# Side-chain swaps in a minibinder against a DUF4354 domain-containing protein

The target was a DUF4354 domain-containing protein from Enterobacterales, or possibly one domain of it: MKMSYVICSALLALTTISAHASPVKTPDLRIDAFKKEQGALAQRGELLYEVVFDVNVANLQNEDFKMPKSCFILSDEKGNKVVSSGISANLLMHYGGLDSKEGIVMFTSKDKNIYDMSLVRWSSTGCQSNTAKG

The starting design was a minibinder of 92 residues: KKLSLKDMPIIFASDDIEDDLETIEDQVDEFLPEMSLEYLEALRERIEWHIEQKLKGSNYSEEEKEEIYEEAYKIFEKIEKRKKELEEEEEQ

The site on the target included a strand running from Ser85 to Ser88, further strand residues such as Ile104, Met106 and Thr108, and the helical residues Ala89 and Leu92. Loops contributed Arg44, Pro68 to Ser70, Met93, His94 and residues near the C-terminus.

All structures and outcomes described here were predicted by a model, and none was measured. Each mutant was built on the running best, initially the starting design, and compared with it. Every swap was in the binder.

Mutant 1. Leu3Tyr changed a loop residue whose contacts were unknown, because the starting design could not be placed reliably on the target. Predicted affinity was about the same. The tyrosine found no lasting partner on the target, and the swap was dropped.

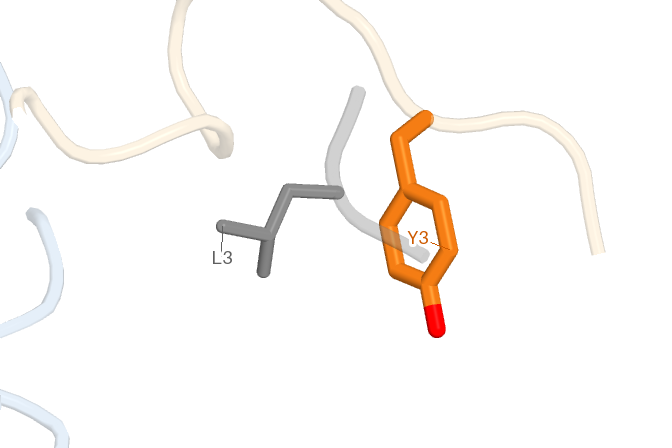
Leu3Tyr, with the old binder laid onto the new pose, the old side chain gray and the new one orange; target residues, blue in other close-ups, are too distant to be drawn. Only one of the repeated predictions is pictured each time, with dashes for its possible hydrogen bonds; the discussion ignores those that don't recur across predictions.

Mutant 2. Arg46Phe replaced a flexible, positive side chain in helix 2, also without defined contacts, with an aromatic ring. This mutant was inferior by the score and was discarded. Its placement remained uncertain, so no contact could explain the decline.

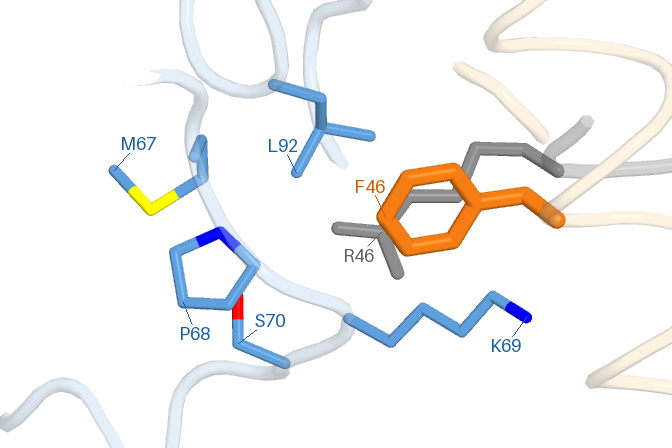
Arg46Phe, with target residues Met67, Pro68, Lys69, Ser70 and Leu92.

Mutant 3. Met8Gln put a polar amide in place of a loop methionine with no known partner. The score was essentially unchanged. There was still no trustworthy pose, and the starting design remained the running best.

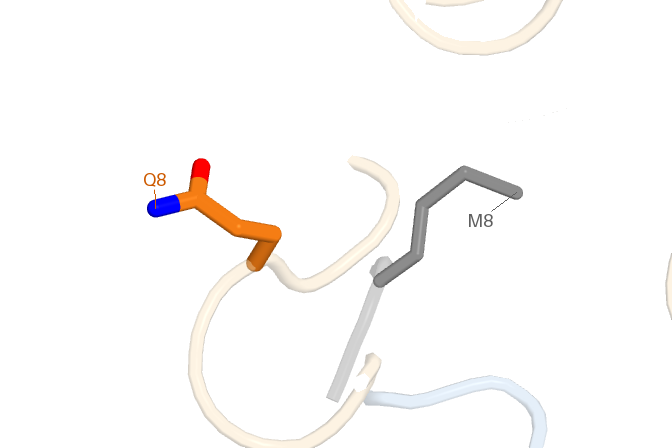
Met8Gln, with no target residue near enough to be drawn.

Mutant 4. Leu32Ile in helix 1 came with Arg46Ile in helix 2, and neither old residue had assignable contacts. Predicted affinity was higher, and both swaps were kept. Ile46 rested against the target's Ala89 and Leu92, while Ile32 made no consistent contact. A compact nonpolar side chain plausibly suited that nonpolar patch, but neither swap could be credited alone.

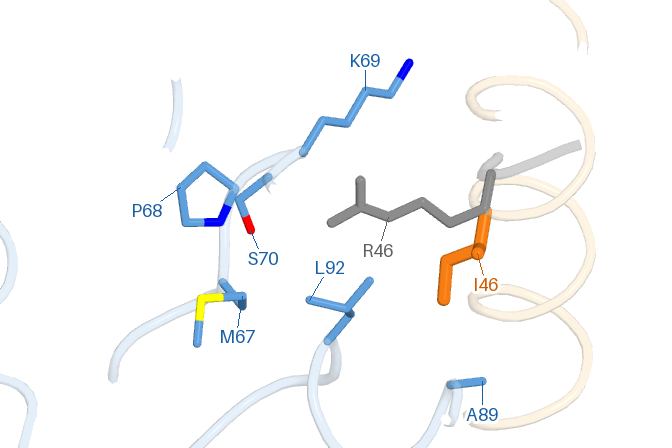
Arg46Ile, with target residues including Pro68, Ala89 and Leu92.

Mutant 5. Ile46Val trimmed a carbon from the helix 2 side chain that lay against the target's Ala89 and Leu92. The result was inferior by the score. Valine reached Leu92 but not Ala89, suggesting that isoleucine's extra length helped fill this spot. Ile46 stayed.

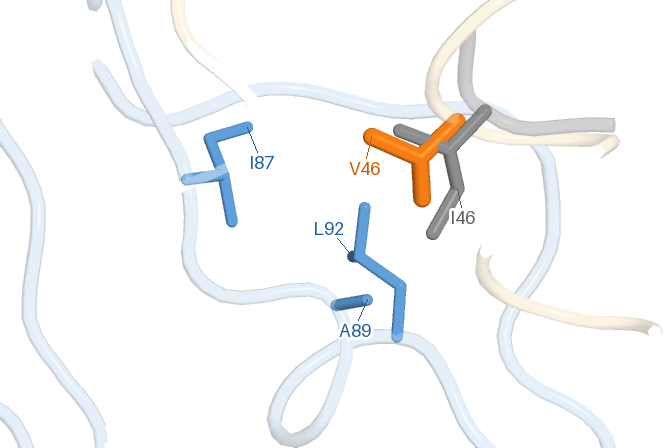
Ile46Val, with target residues Ile87, Ala89 and Leu92.

Mutant 6. Ala13Met lengthened a loop residue that only grazed the target's Leu48, Ser85 and Thr108. Superior by the score, this mutant became the running best. The pose shifted, and Met13 packed against the target's Ser85 and Ile87 while forming a backbone-to-backbone hydrogen bond with Ser85. Binder Asp7 and Pro9 gained hydrogen bonds to target Ser88 and Ala89, respectively, although binder Ile10 lost its bond to target Ile87. The longer side chain probably helped seat this segment differently along the target's strand.

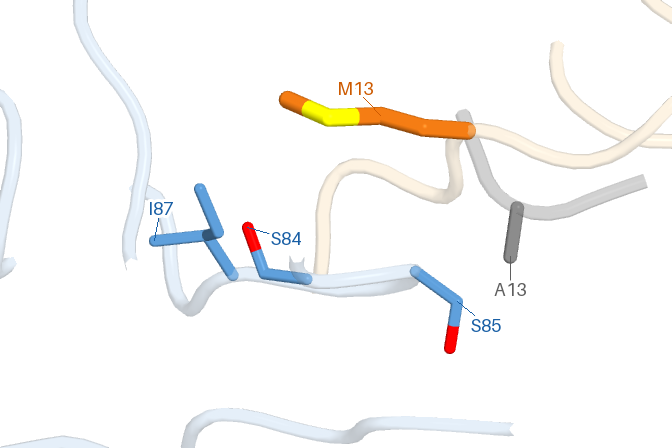
Ala13Met, with the old binder laid onto the new pose and target residues Ser84, Ser85 and Ile87.

Mutant 7. Pro9Met altered a strand residue that touched the target's Ala89 and shared a backbone hydrogen bond with it. Predicted affinity came out higher, so Met9 was carried forward. The hydrogen bond survived without the packing. Farther away, binder His50 gained a hydrogen bond to the backbone of target Ser70, and binder Lys56 met target Gln128, while the binder's Asp7 and Ile10 gave up contacts. Proline restricts the backbone and lacks an amide hydrogen, so replacing it may have eased strand pairing.

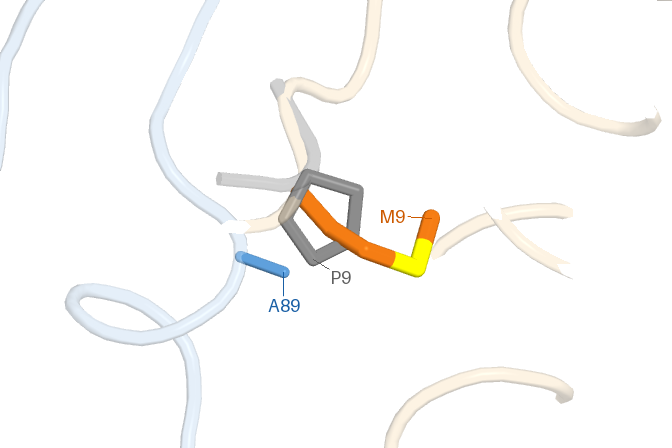
Pro9Met, with target residue Ala89.

Mutant 8. Gln53Glu placed a negative charge where helix 2 leaned on the target's Cys127. Predicted affinity was far lower, and Gln53 was retained. The glutamate merely brushed target Gln128, and the contacts just acquired by binder His50 and Lys56 disappeared. A new salt bridge from binder Glu52 to target Lys69 did not compensate. Since glutamine and glutamate are similar in shape, the charge or the loss of the amide was the likely cause.

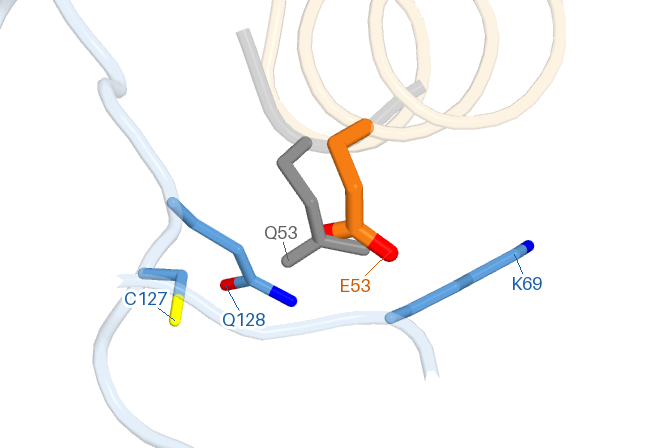
Gln53Glu, with target residues Lys69, Cys127 and Gln128.

Mutant 9. Phe12Asn and Trp49Glu replaced a loop phenylalanine lying on the target's Met106 and a helix 2 tryptophan covering its Lys69, Ser70 and Cys127. The pair was far inferior by the score and was rejected. Both new residues made only glancing contacts, the pose moved, and binder Glu38 and His50 lost their hydrogen bonds to the target. Lost aromatic packing probably mattered, though the effects of the swaps could not be separated.

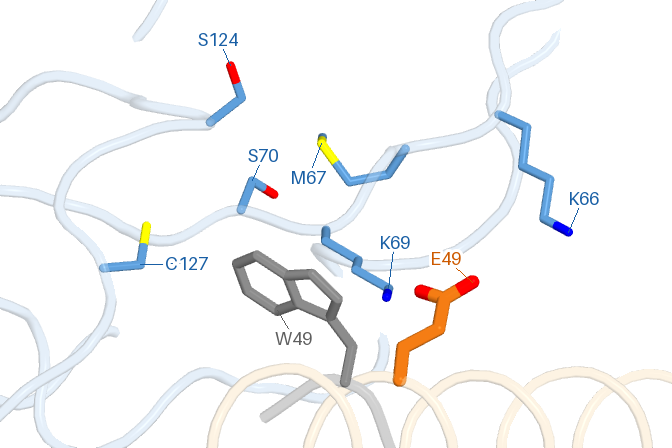
Trp49Glu, with target residues including Lys66, Met67, Lys69, Ser70 and Cys127.

Mutant 10. Glu63Lys reversed a charge in helix 3, at a position with no persistent target contact. The mutant scored about level with the running best and was not adopted. Lysine found no partner either, which probably explained why the charge mattered little.

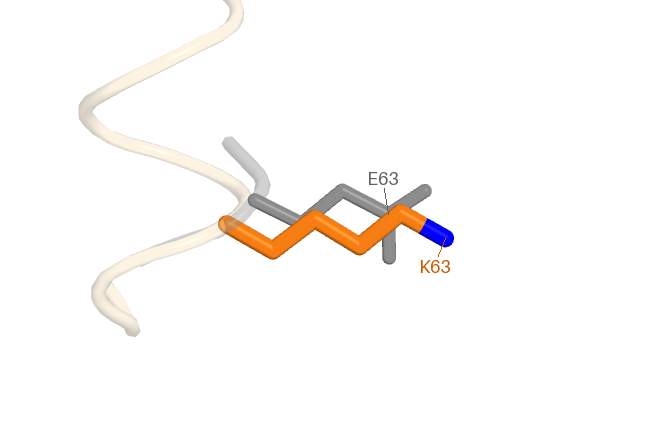
Glu63Lys, with no target residue near enough to be drawn.

Mutant 11. Tyr39Gly removed a helix 2 ring that sat against the target's Met93. By the score, this mutant was far inferior, and Tyr39 stayed. Glycine scarcely reached Met93, and binder Ile10 lost its packing against target Ile104. The swap likely cost buried surface, and glycine's flexibility may also have weakened the helix.

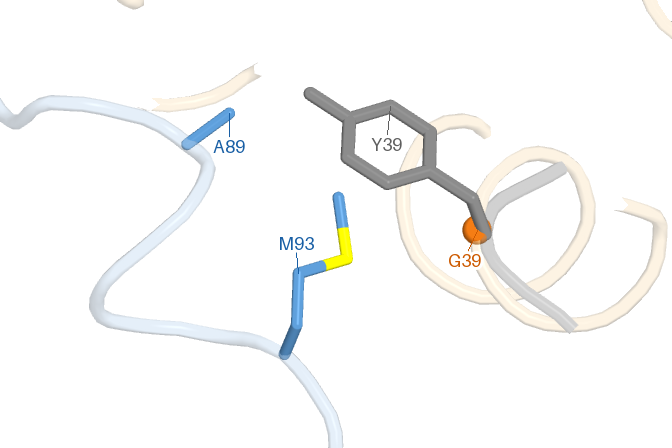
Tyr39Gly, with target residues Ala89 and Met93.

Mutant 12. Leu43Ala shortened a helix 2 residue in light contact with the target's Ala89 and Met93. Predicted affinity was lower, so leucine was kept. Alanine retained only a faint contact with Met93. So small a change explained little, although leucine may have supported neighboring interface residues.

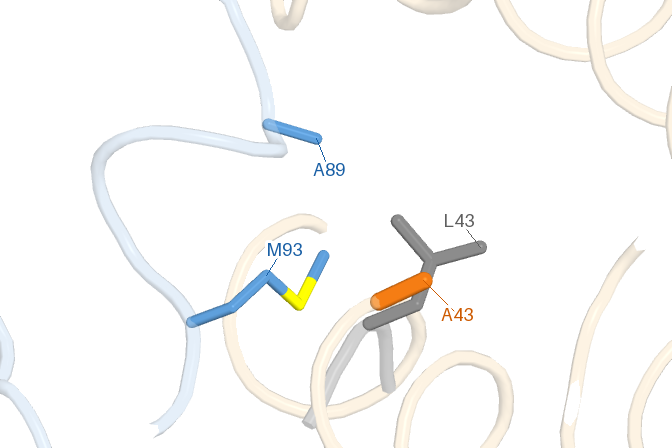
Leu43Ala, with target residues Ala89 and Met93.

Mutant 13. Ser14Arg introduced a long, positive side chain at a loop position that skimmed the target's Ser85. The mutant proved superior by the score and became the running best. Arg14 itself only brushed target Gln43. However, the backbone hydrogen bond with target Ala89 passed from binder Met9 to Met8, and packing against target Gly86 passed from binder Ile10 to Met9. The benefit may therefore have been indirect, through a realignment of the binder's strand.

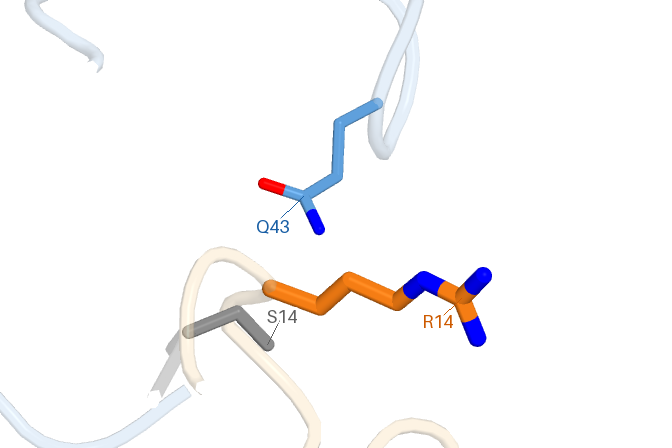
Ser14Arg, with target residue Gln43.

Mutant 14. Phe12Val reduced a loop residue that by now met the target through a backbone hydrogen bond with Ser85. Predicted affinity hardly changed, and Phe12 remained. Valine preserved the bond, although the pose shifted and binder Met13 and Asp15 lost packing contacts. The ring seemed dispensable in this design, as might be expected for a contact made by the main chain.

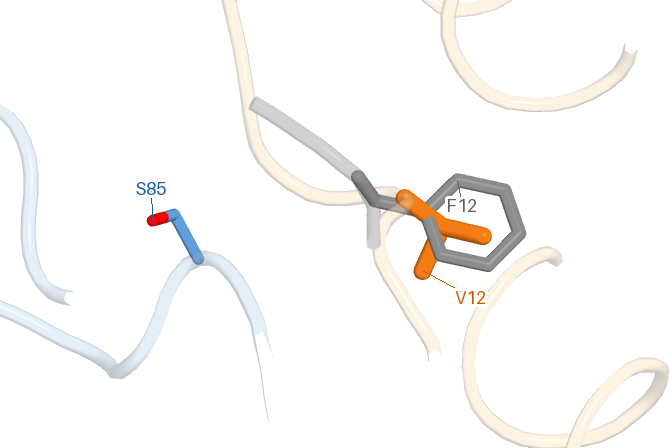
Phe12Val, with target residue Ser85.

Mutant 15. His50Tyr enlarged the helix 2 residue that hydrogen-bonded to the backbone of the target's Ser70. It was inferior by the score and was set aside. Tyrosine held no stable contact, the pose shifted, and the bond with target Ala89 slipped back from binder Met8 to Met9. The longer side chain probably could not place its hydroxyl where histidine had placed a ring nitrogen.

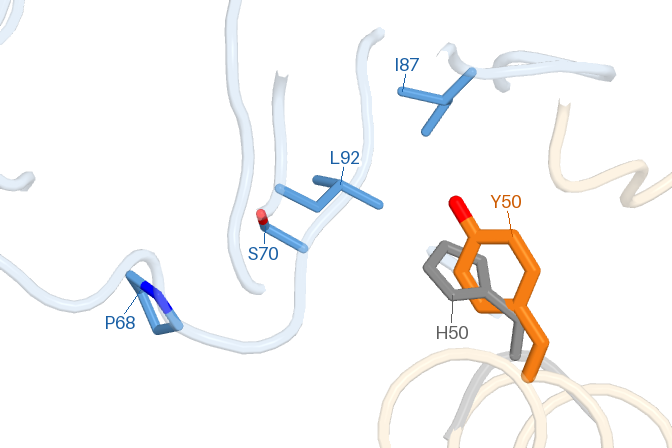
His50Tyr, with target residues Pro68, Ser70, Ile87 and Leu92.

Mutant 16. Asp15Glu lengthened a loop residue touching the target's Arg44 and Gly134, while Ile46Asp put a charge where helix 2 met the target's Pro68 and Leu92. Together they left predicted affinity about the same, and neither was kept. Glu15 formed salt bridges with target Arg44 and Lys110 and a backbone hydrogen bond to target Gln43. Asp46 still touched Leu92, but the binder's Ile10, Glu38 and Glu45 lost contacts. A gain at position 15 may have offset a loss at position 46, but neither swap was tested alone.

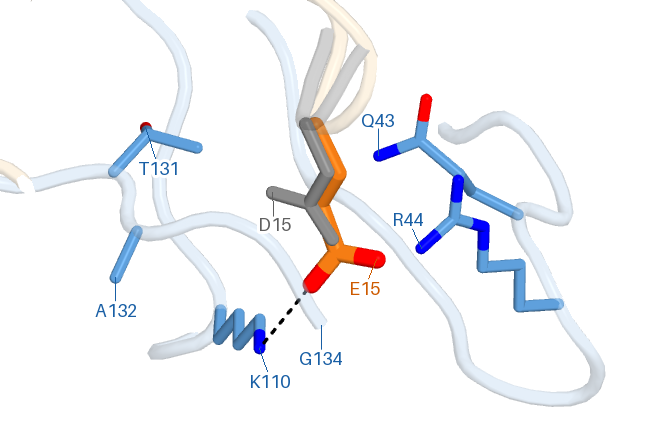
Asp15Glu, with target residues including Gln43, Arg44, Lys110 and Gly134.

Mutant 17. Met13His put a polar ring in place of the loop methionine, which now lay against the target's Met106 and Thr108. The mutant was neither superior nor inferior by the score, and Met13 stayed. Histidine packed against target Ser85 instead, suggesting that this position could accommodate more than one sizeable side chain.

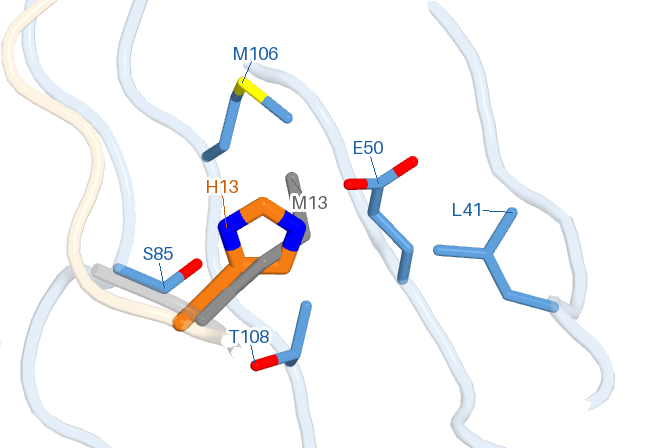
Met13His, with target residues Leu41, Glu50, Ser85, Met106 and Thr108.

The best design overall was mutant 13, which carried Pro9Met, Ala13Met, Ser14Arg, Leu32Ile and Arg46Ile. It was far superior to the start by the score, and its interface was predicted with confidence. Its sequence was: KKLSLKDMMIIFMRDDIEDDLETIEDQVDEFIPEMSLEYLEALREIIEWHIEQKLKGSNYSEEEKEEIYEEAYKIFEKIEKRKKELEEEEEQ

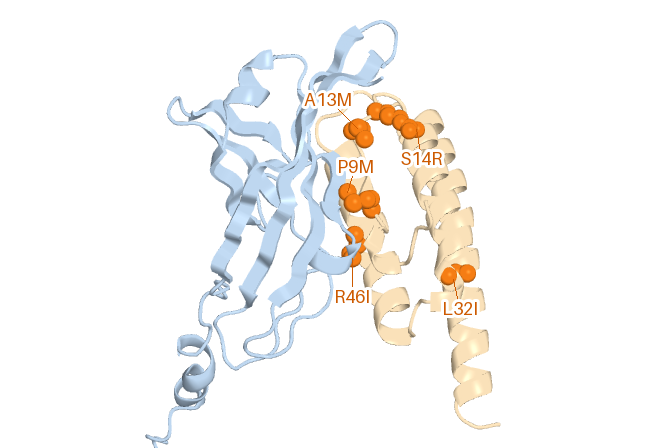
The whole final complex, with the target pale blue, the binder pale orange and the side chains that differ from the start as orange spheres.

The predictions favored a binder that paired an extended segment with the target's strand and laid a helix alongside. The backbones of binder Met8, Ile10 and Phe12 bonded to target Ala89, Ile87 and Ser85, respectively. Methionine was preferred to proline at binder position 9, where it covered target Gly86 to Ser88, Ile104 and Met106. Position 12 accepted phenylalanine or valine, position 13 favored methionine over alanine and tolerated histidine, and position 14 favored arginine over serine despite little direct contact.

On helix 2, the predictions favored Tyr39 against target Met93, leucine over alanine at position 43, and Ile46 against target Pro68 and Leu92. They also favored His50 bonding to the backbone of target Ser70 and a neutral Gln53 beside target Cys127. Binder Trp49 covered target Lys69, Ser70 and Cys127 and probably needed its broad ring, though it was never changed alone. Salt bridges from binder Glu45 and Glu64 to target Lys69 and Lys133, respectively, were modelled but never probed. For high predicted affinity, the changes to avoid were glycine at 39, alanine at 43, valine or phenylalanine at 46, tyrosine at 50, glutamate at 53, and the combination of asparagine at 12 with glutamate at 49.